# Engineering a nanobody against a Pseudoxanthomonas cytochrome c

## The starting design

The starting design is a 122-residue nanobody (VHH) set against a mono/diheme cytochrome c family protein from Pseudoxanthomonas, possibly a single domain of it.

Target: MGASGQAADAVPFTAQQSAQGARVYAQHCAACHGQQLEGFSGPVLAGPAFYGREMGVPLHATFQYMAREMPVGRPGSLRREDYAALMALILEKNGYPAGDVALDYDTALHADAPLYFHRP

Starting nanobody: QVQLVESGGGLVQAGGSLRLSCAASGRTFNIENMGWFRQAPGKERDIVAAINVRDGNTYYADSVKGRFTISRDNAKNTVYLQMNSLKPEDTAVYYCNAVYRSDDYGLKKMSWGQGTQVTVSS

Predicted starting complex, target first:
Amino acid sequence: MGASGQAADAVPFTAQQSAQGARVYAQHCAACHGQQLEGFSGPVLAGPAFYGREMGVPLHATFQYMAREMPVGRPGSLRREDYAALMALILEKNGYPAGDVALDYDTALHADAPLYFHRP
Amino acid sequence: QVQLVESGGGLVQAGGSLRLSCAASGRTFNIENMGWFRQAPGKERDIVAAINVRDGNTYYADSVKGRFTISRDNAKNTVYLQMNSLKPEDTAVYYCNAVYRSDDYGLKKMSWGQGTQVTVSS
Repeated sequence: MGASGQAADAVPFTAQQSAQGARVYAQHCAACHGQQLEGFSGPVLAGPAFYGREMGVPLHATFQYMAREMPVGRPGSLRREDYAALMALILEKNGYPAGDVALDYDTALHADAPLYFHRP
Repeated sequence: QVQLVESGGGLVQAGGSLRLSCAASGRTFNIENMGWFRQAPGKERDIVAAINVRDGNTYYADSVKGRFTISRDNAKNTVYLQMNSLKPEDTAVYYCNAVYRSDDYGLKKMSWGQGTQVTVSS
């Protein structure tokens, strides 16, 4: 009977993608965004100081900006699967559940799901 | 949406000092973080220092700790980089950077200045 619908906020990614994202992140992102996505010279990418749900930031806005403008030294230089893996890392560190379906680059470019920190 | 202009670069002898300035204009109320990066010839652009506008927390690269100080004018639109005990390895183009909340869903974006040359001679 009456099911709770959270499907509109669901974003597919795998734990394997997030692990790949962590490796890419350590090489290219951590100097500016912190070892734990906590922010440094660049903005916070996860945790209580990240976007709140009320802001309505769609995933595609963050993904498009990251894929175009990051990393700072060489914008747009990573492989498509590396950008998807970075997004998977950001999702996992913000409390989104991993699953069995990988996040695809083109899916991330158009994803309307909100991107925000899930309080534990 | 945020424009940044650096000034204060120049030629200085090793051991000397310089003070860089970065003036922000445009949507300056939305600035959350400002900082300095530098790029030496043949190298990637690297972080030097940053200041969080909201809480005043500062960050420094290990190579400049104790020698460089980032600060912000009470008027809110200008940050400074005081560079003391300069070394030839500090020679680079210095770029001001700002992180700001955009009108694109509130997404945080970056803006950069055009750079100012700092040359430290032996």

Nothing here is measured: all structures and effects on binding are a model's predictions. Numbering runs sequentially along each chain and follows no antibody scheme.

The nanobody engages the target through both loops and framework. In CDR3, Y105, L107 and K109 lie along a target surface running from P58 to the helical residues A61, T62 and Y65. The nanobody's K108 rests against target P43 and Y51, and the backbones of K108 and M110 hydrogen-bond to target Y51 and Y65, respectively.

Nanobody N33, F37, I47, A50 and Y59 gather around the target loop carrying F40 and S41, with N33 hydrogen-bonded to its backbone. Framework E44 forms a salt bridge with target R74.

Each mutant is built from and compared with the template, the best design so far.

## Mutant 1: L107M

L107M is predicted to stabilize the complex. Leucine at this CDR3 position contacts target A61, T62 and Y65. Methionine keeps these and also reaches target Y51, although nanobody K108 loses its nonpolar contact with that tyrosine. A longer, unbranched side chain probably spans the gap between helix and loop more easily. This mutant becomes the template.

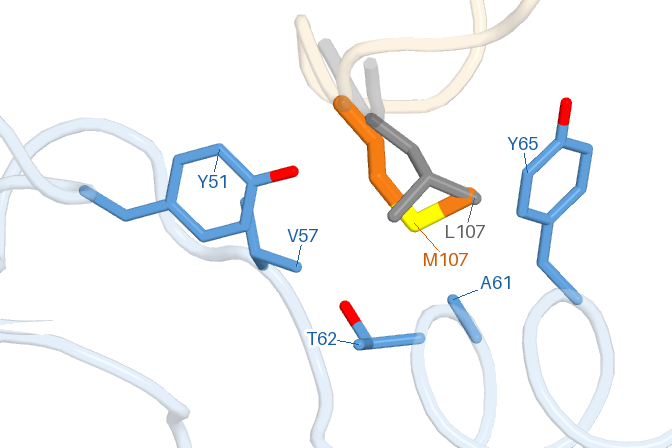
L107M beside target Y51, V57, A61, T62 and Y65, with the old side chain in gray, the new one in orange and target residues in blue. Here and below, any dashes link polar atoms that lie close in one sampled model; the text goes by what most predictions agree on, which may be fewer bonds.

## Mutant 2: N33L and Y105R

Together, N33L and Y105R are predicted to destabilize the complex greatly. In the template, N33 of CDR1 hydrogen-bonds to the backbone of target S41, and Y105 covers target V57, P58 and A61. Leucine's side chain cannot make that bond, and arginine brings charge to a nonpolar patch. Either could be responsible, but the mutant has no reliable binding orientation to inspect. The template stands.

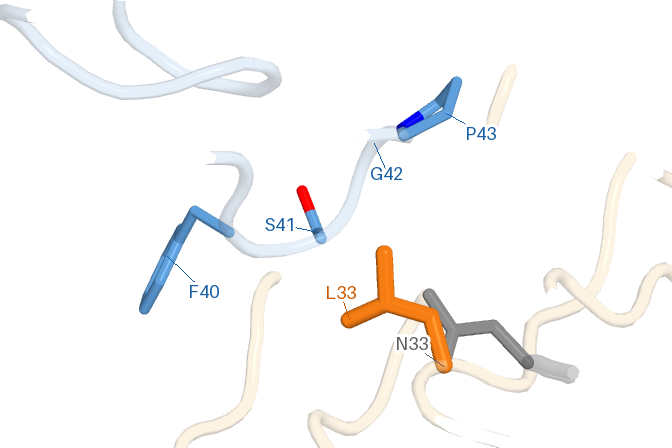
N33L with target F40, S41, G42 and P43.

## Mutant 3: N33T and Y105V

The pair N33T and Y105V is predicted to destabilize the complex severely, and its placement on the target is uncertain. Threonine is polar but may be too short to reach the target S41 backbone, while valine offers target V57, P58 and A61 much less surface than tyrosine. The effects cannot be separated, and neither mutation is kept.

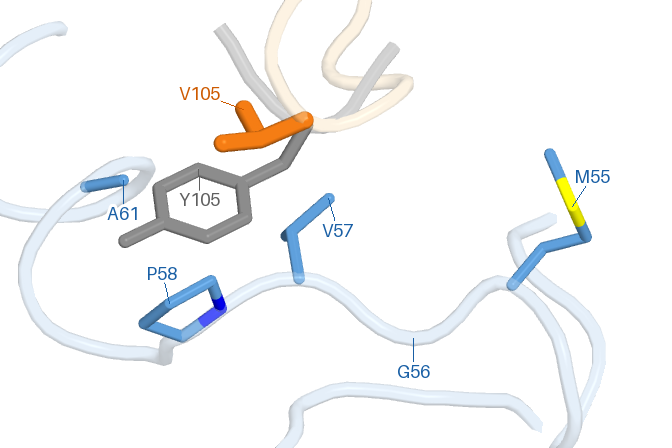
Y105V with target M55, G56, V57, P58 and A61.

## Mutant 4: K108F and K109I

Combining K108F with K109I is predicted to stabilize the complex. Where K108 lay against target P43, F108 also meets V44 and Y51, and its backbone hydrogen bond to Y51 survives. I109 takes over the lysine's contact with target Y65. Nearby, nanobody M107 gains target V57, while Y105 gives up A61.

Hydrophobic side chains plausibly suit this uncharged surface better than lysines, which are costly to remove from water. The new contacts center on F108, but the credit belongs to the pair, and both mutations enter the template.

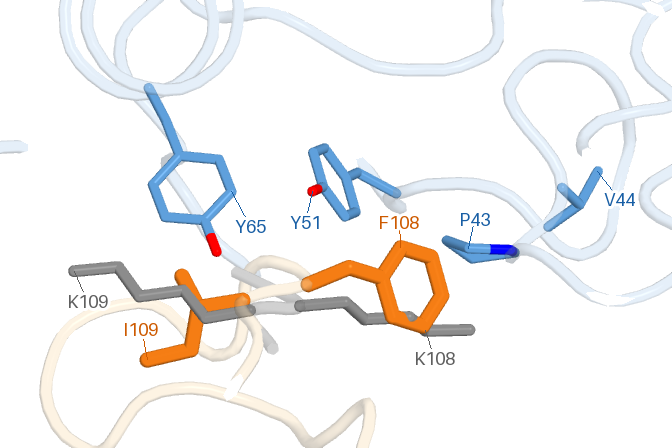
K108F and K109I with target P43, V44, Y51 and Y65.

## Mutant 5: N33D and G106M

A large predicted destabilization follows from N33D with G106M. The model cannot place this mutant with confidence. Aspartate resembles asparagine in shape but cannot donate a side-chain hydrogen bond, which the target S41 backbone may require. G106 only grazes target Y51 and M55, and methionine could crowd them or restrict the bend of CDR3. The template is unchanged.

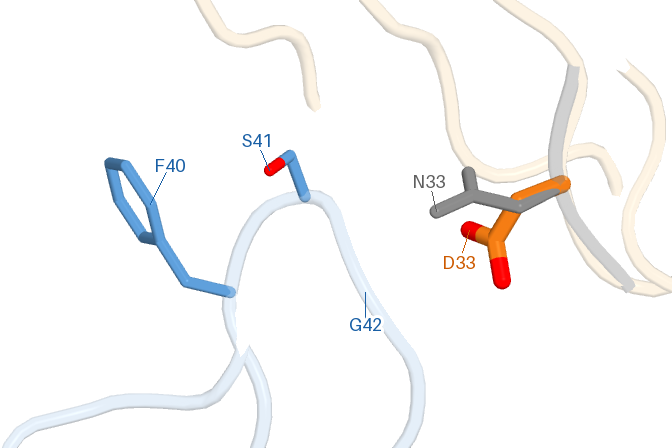
N33D with target F40, S41 and G42, the mutant being superimposed on the template's pose.

## Mutant 6: I109N

On its own, I109N is predicted to destabilize the complex. Isoleucine lies against target Y65, whereas asparagine makes no lasting contact with the target. Nanobody Y105 also leaves target V57 and P58 for A49, and new contacts elsewhere, such as nanobody D103 with target M55, evidently do not compensate. The Y65 ring seems to need a hydrocarbon partner, which even the earlier lysine could supply through its long stem. I109 stays.

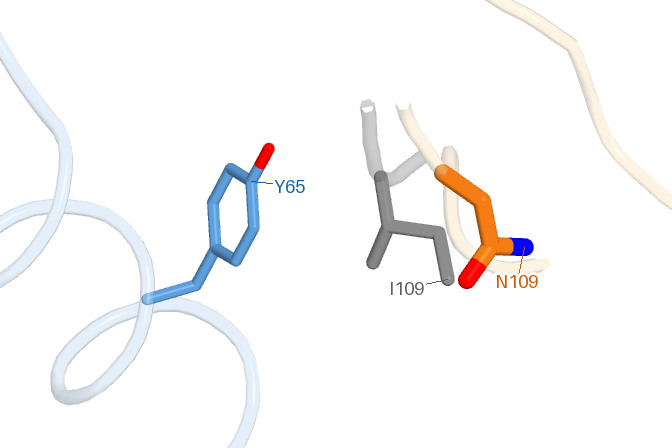
I109N with target Y65.

## Mutant 7: R101H

R101H is predicted to destabilize the complex sharply, leaving no dependable pose. R101, in CDR3, only brushes target A49, Y51 and M55, so its contacts do not explain so large an effect. Its length or charge may help organize the loop. The arginine is retained.

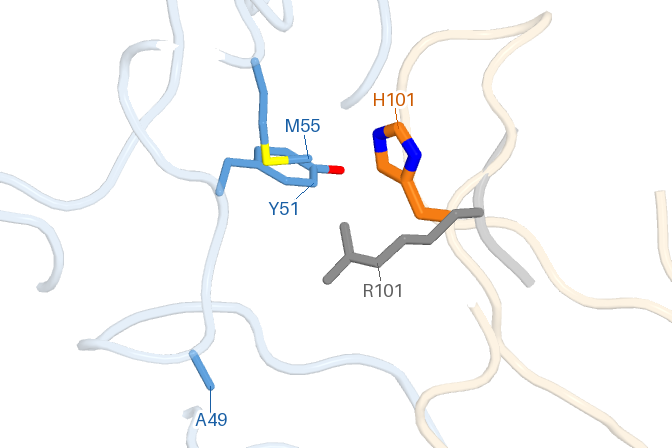
R101H with target A49, Y51 and M55.

## Mutant 8: Y59V and G106D

Y59V and G106D are jointly predicted to destabilize the complex. Valine in CDR2 keeps the tyrosine's contact with target F40, aspartate stays as marginal to target Y51 and M55 as glycine was, and nanobody F37 gains target C32. These contacts reveal no clear cause. An unpaired charge or lost flexibility at position 106 is possible, as is the smaller side chain at 59. Neither mutation is adopted.

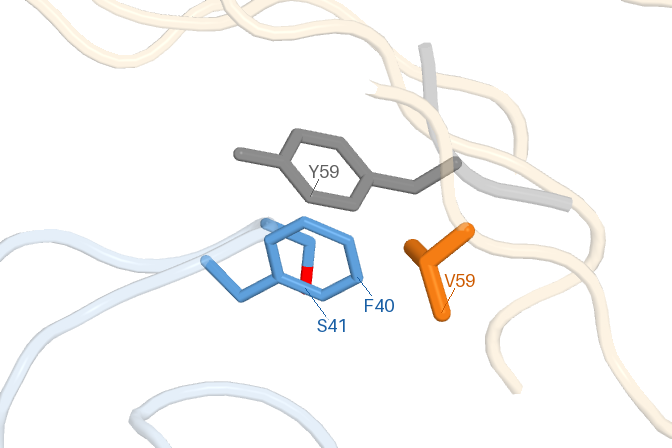
Y59V with target F40 and S41.

## Mutant 9: F108L

With F108L, the predicted destabilization is large. Leucine retains target P43 but loses V44 and Y51, including the backbone hydrogen bond, and nanobody M107 also parts from Y51. Hydrophobicity alone is therefore not enough. Both phenylalanine and the original lysine support that hydrogen bond, suggesting that a side chain with more reach helps seat this stretch of CDR3. F108 remains.

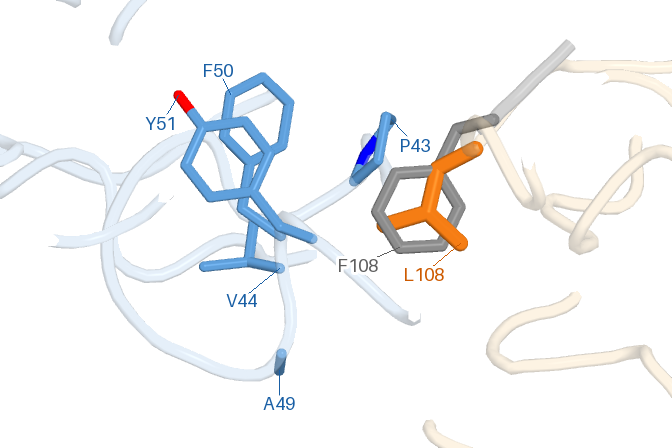
F108L with target P43, V44, A49, F50 and Y51.

## Mutant 10: A50L and Y105M

The mutant carrying A50L and Y105M is predicted to be a far less stable complex. In CDR2, L50 adds target F40 to alanine's contact with S41. M105, however, holds only V57 of the target G56, V57 and P58 stretch that tyrosine covered, and nanobody E44 loses its nonpolar contacts with target G73 and R74. The bulkier leucine may displace the framework, or methionine may substitute poorly for a flat ring. Both are discarded.

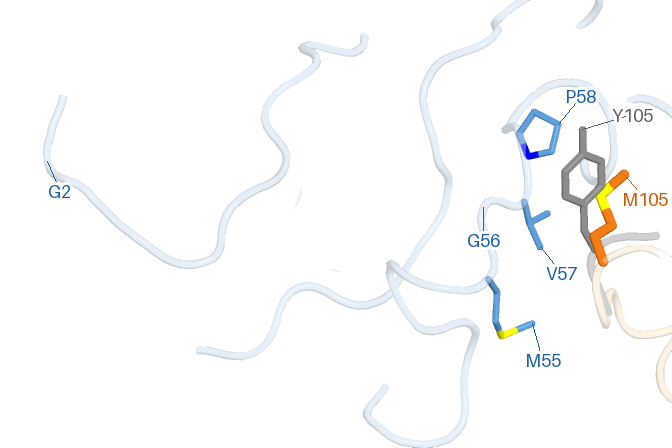
Y105M with target M55, G56, V57 and P58.

## Mutant 11: Y59I

Y59I is predicted to leave the stability of the complex essentially unchanged. Isoleucine preserves the contact with target F40 and adds S41, while nanobody F37 gains target C32. Position 59 apparently needs no aromatic ring, and extra contacts need not bring a net gain. The template keeps Y59.

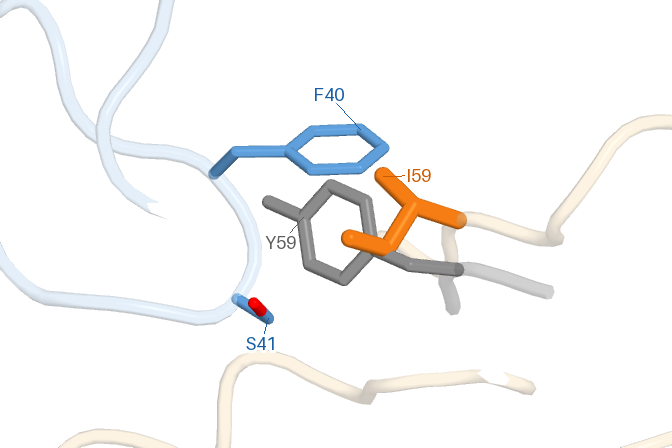
Y59I with target F40 and S41.

## Mutant 12: N33S and F108Y

N33S paired with F108Y is predicted to destabilize the complex strongly. Y108 reproduces phenylalanine's contacts with target P43, V44 and Y51, including the backbone hydrogen bond, and nanobody Y105 regains target A61. The shorter S33 loses the hydrogen bond to target S41 and scarcely reaches it. That is the more visible defect, although a cost from burying the new tyrosine hydroxyl cannot be excluded. The template stands.

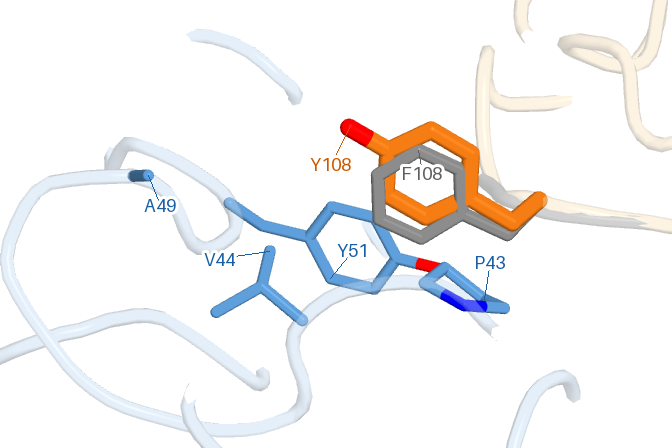
F108Y with target P43, V44, A49 and Y51.

## Mutant 13: R101T and Y105N

For R101T with Y105N, the model predicts a much less stable complex. T101 loses even arginine's light contact with target A49, Y51 and M55. N105 merely skims target M55, V57, P58 and A61, where tyrosine sat firmly on G56, V57 and P58. Both shorter side chains probably leave this surface poorly covered, but their shares of the loss are unknown. Neither is carried forward.

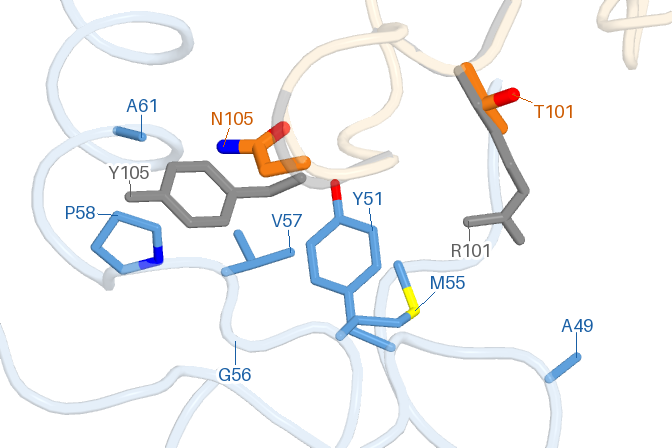
R101T and Y105N with target A49, Y51, M55, G56, V57, P58 and A61.

## Mutant 14: I109L and M110F

I109L and M110F together are predicted neither to stabilize nor to destabilize the complex appreciably. Leucine lies against target Y65 as isoleucine did. F110 keeps the backbone hydrogen bond to Y65 and the contact with target M70, but trades target V72 for the side of the helix at Y65 and E69. This looks like an even exchange of nonpolar surface, and the template keeps I109 and M110.

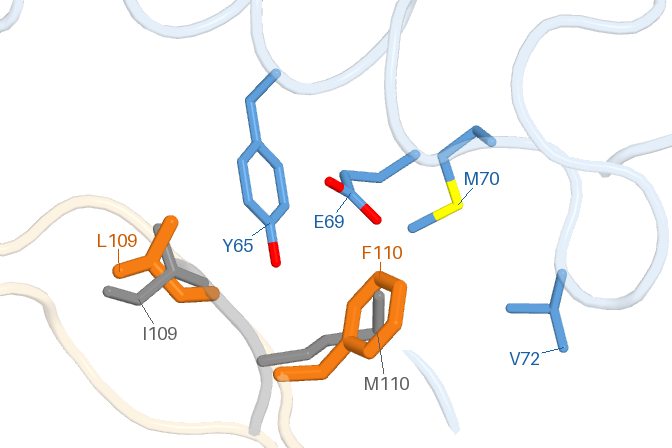
I109L and M110F with target Y65, E69, M70 and V72.

## Mutant 15: M107L

Restoring leucine with M107L is predicted to destabilize the complex. L107 contacts target Y51, A61 and T62 but loses methionine's hold on V57 and Y65, while nanobody Y105 picks up A61. Methionine is thus favored both before and after the mutations at 108 and 109, probably because it can bridge the whole site. M107 is kept.

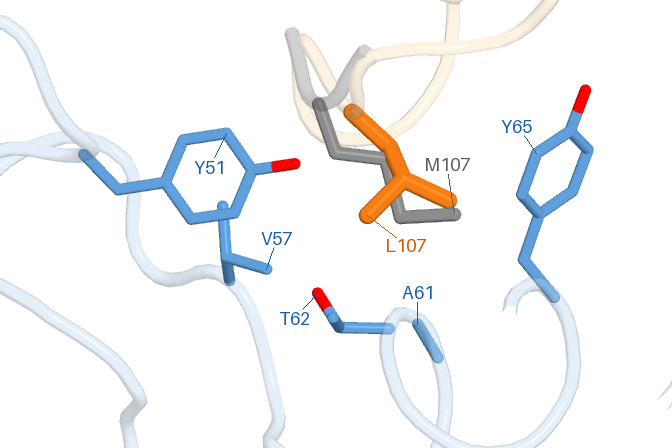
M107L with target Y51, V57, A61, T62 and Y65.

## Mutant 16: N30S and Y59N

The combination of N30S and Y59N is predicted to stabilize the complex. Position 30, in CDR1, has no persistent target contact with either side chain, and N59 meets target F40 as tyrosine did. Nanobody F37 gains target C32 and S41, while E44 loses target G73.

The framework may settle more closely against the target, but the C32 contact also appears with V59 and I59, in mutants that bring no gain. The contacts leave the improvement largely unexplained, and neither mutation can be credited alone. Both enter the template.

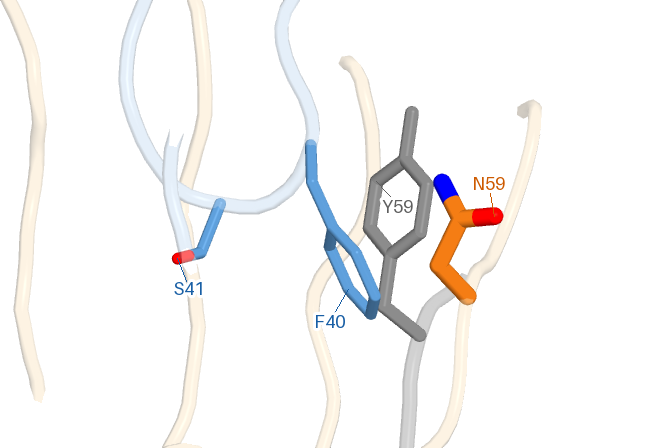
Y59N with target F40 and S41.

## The final design

Mutant 16 is the best design overall. It carries N30S, Y59N, L107M, K108F and K109I, has a confidently modelled interface, and is predicted to form a far more stable complex than the starting nanobody.

Final nanobody: QVQLVESGGGLVQAGGSLRLSCAASGRTFSIENMGWFRQAPGKERDIVAAINVRDGNTNYADSVKGRFTISRDNAKNTVYLQMNSLKPEDTAVYYCNAVYRSDDYGMFIMSWGQGTQVTVSS

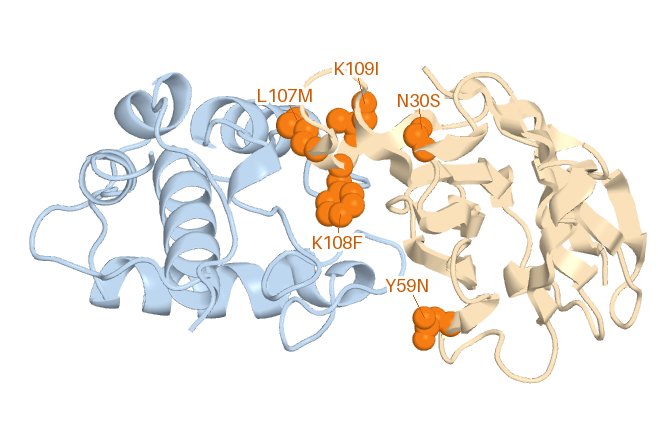
The whole final complex, with the target in pale blue, the nanobody in pale orange and side chains that differ from the start as orange spheres.

## What this target wants from a binder

The predictions favor a largely hydrophobic CDR3 spread between the target's loops and its Y65 helix. Nanobody position 107 does best with flexible methionine, reaching from target Y51 and V57 to A61, T62 and Y65. Position 108 favors phenylalanine against target P43, V44 and Y51, and position 109 an aliphatic side chain against Y65. Backbone hydrogen bonds from 108 and 110 fasten this segment, and methionine or phenylalanine appears acceptable at 110.

Around target F40 and S41, the favored design has asparagine at 33 bonding to the backbone, a small alanine at 50 and support from F37 and I47. Position 59 tolerates varied side chains. The nanobody's E44 salt bridge to target R74, and its V99 and W112 contacts with target P43 and V72, persist in the final design but are not tested by mutation.

The clearest things to avoid, each isolated by a single mutation, are histidine at 101, leucine at 107 or 108, and asparagine at 109. The predictions also favor leaving N33, A50, Y105 and G106 in place. Every mutant altering them is predicted to destabilize the complex, though always with a second mutation present, so that advice is less certain.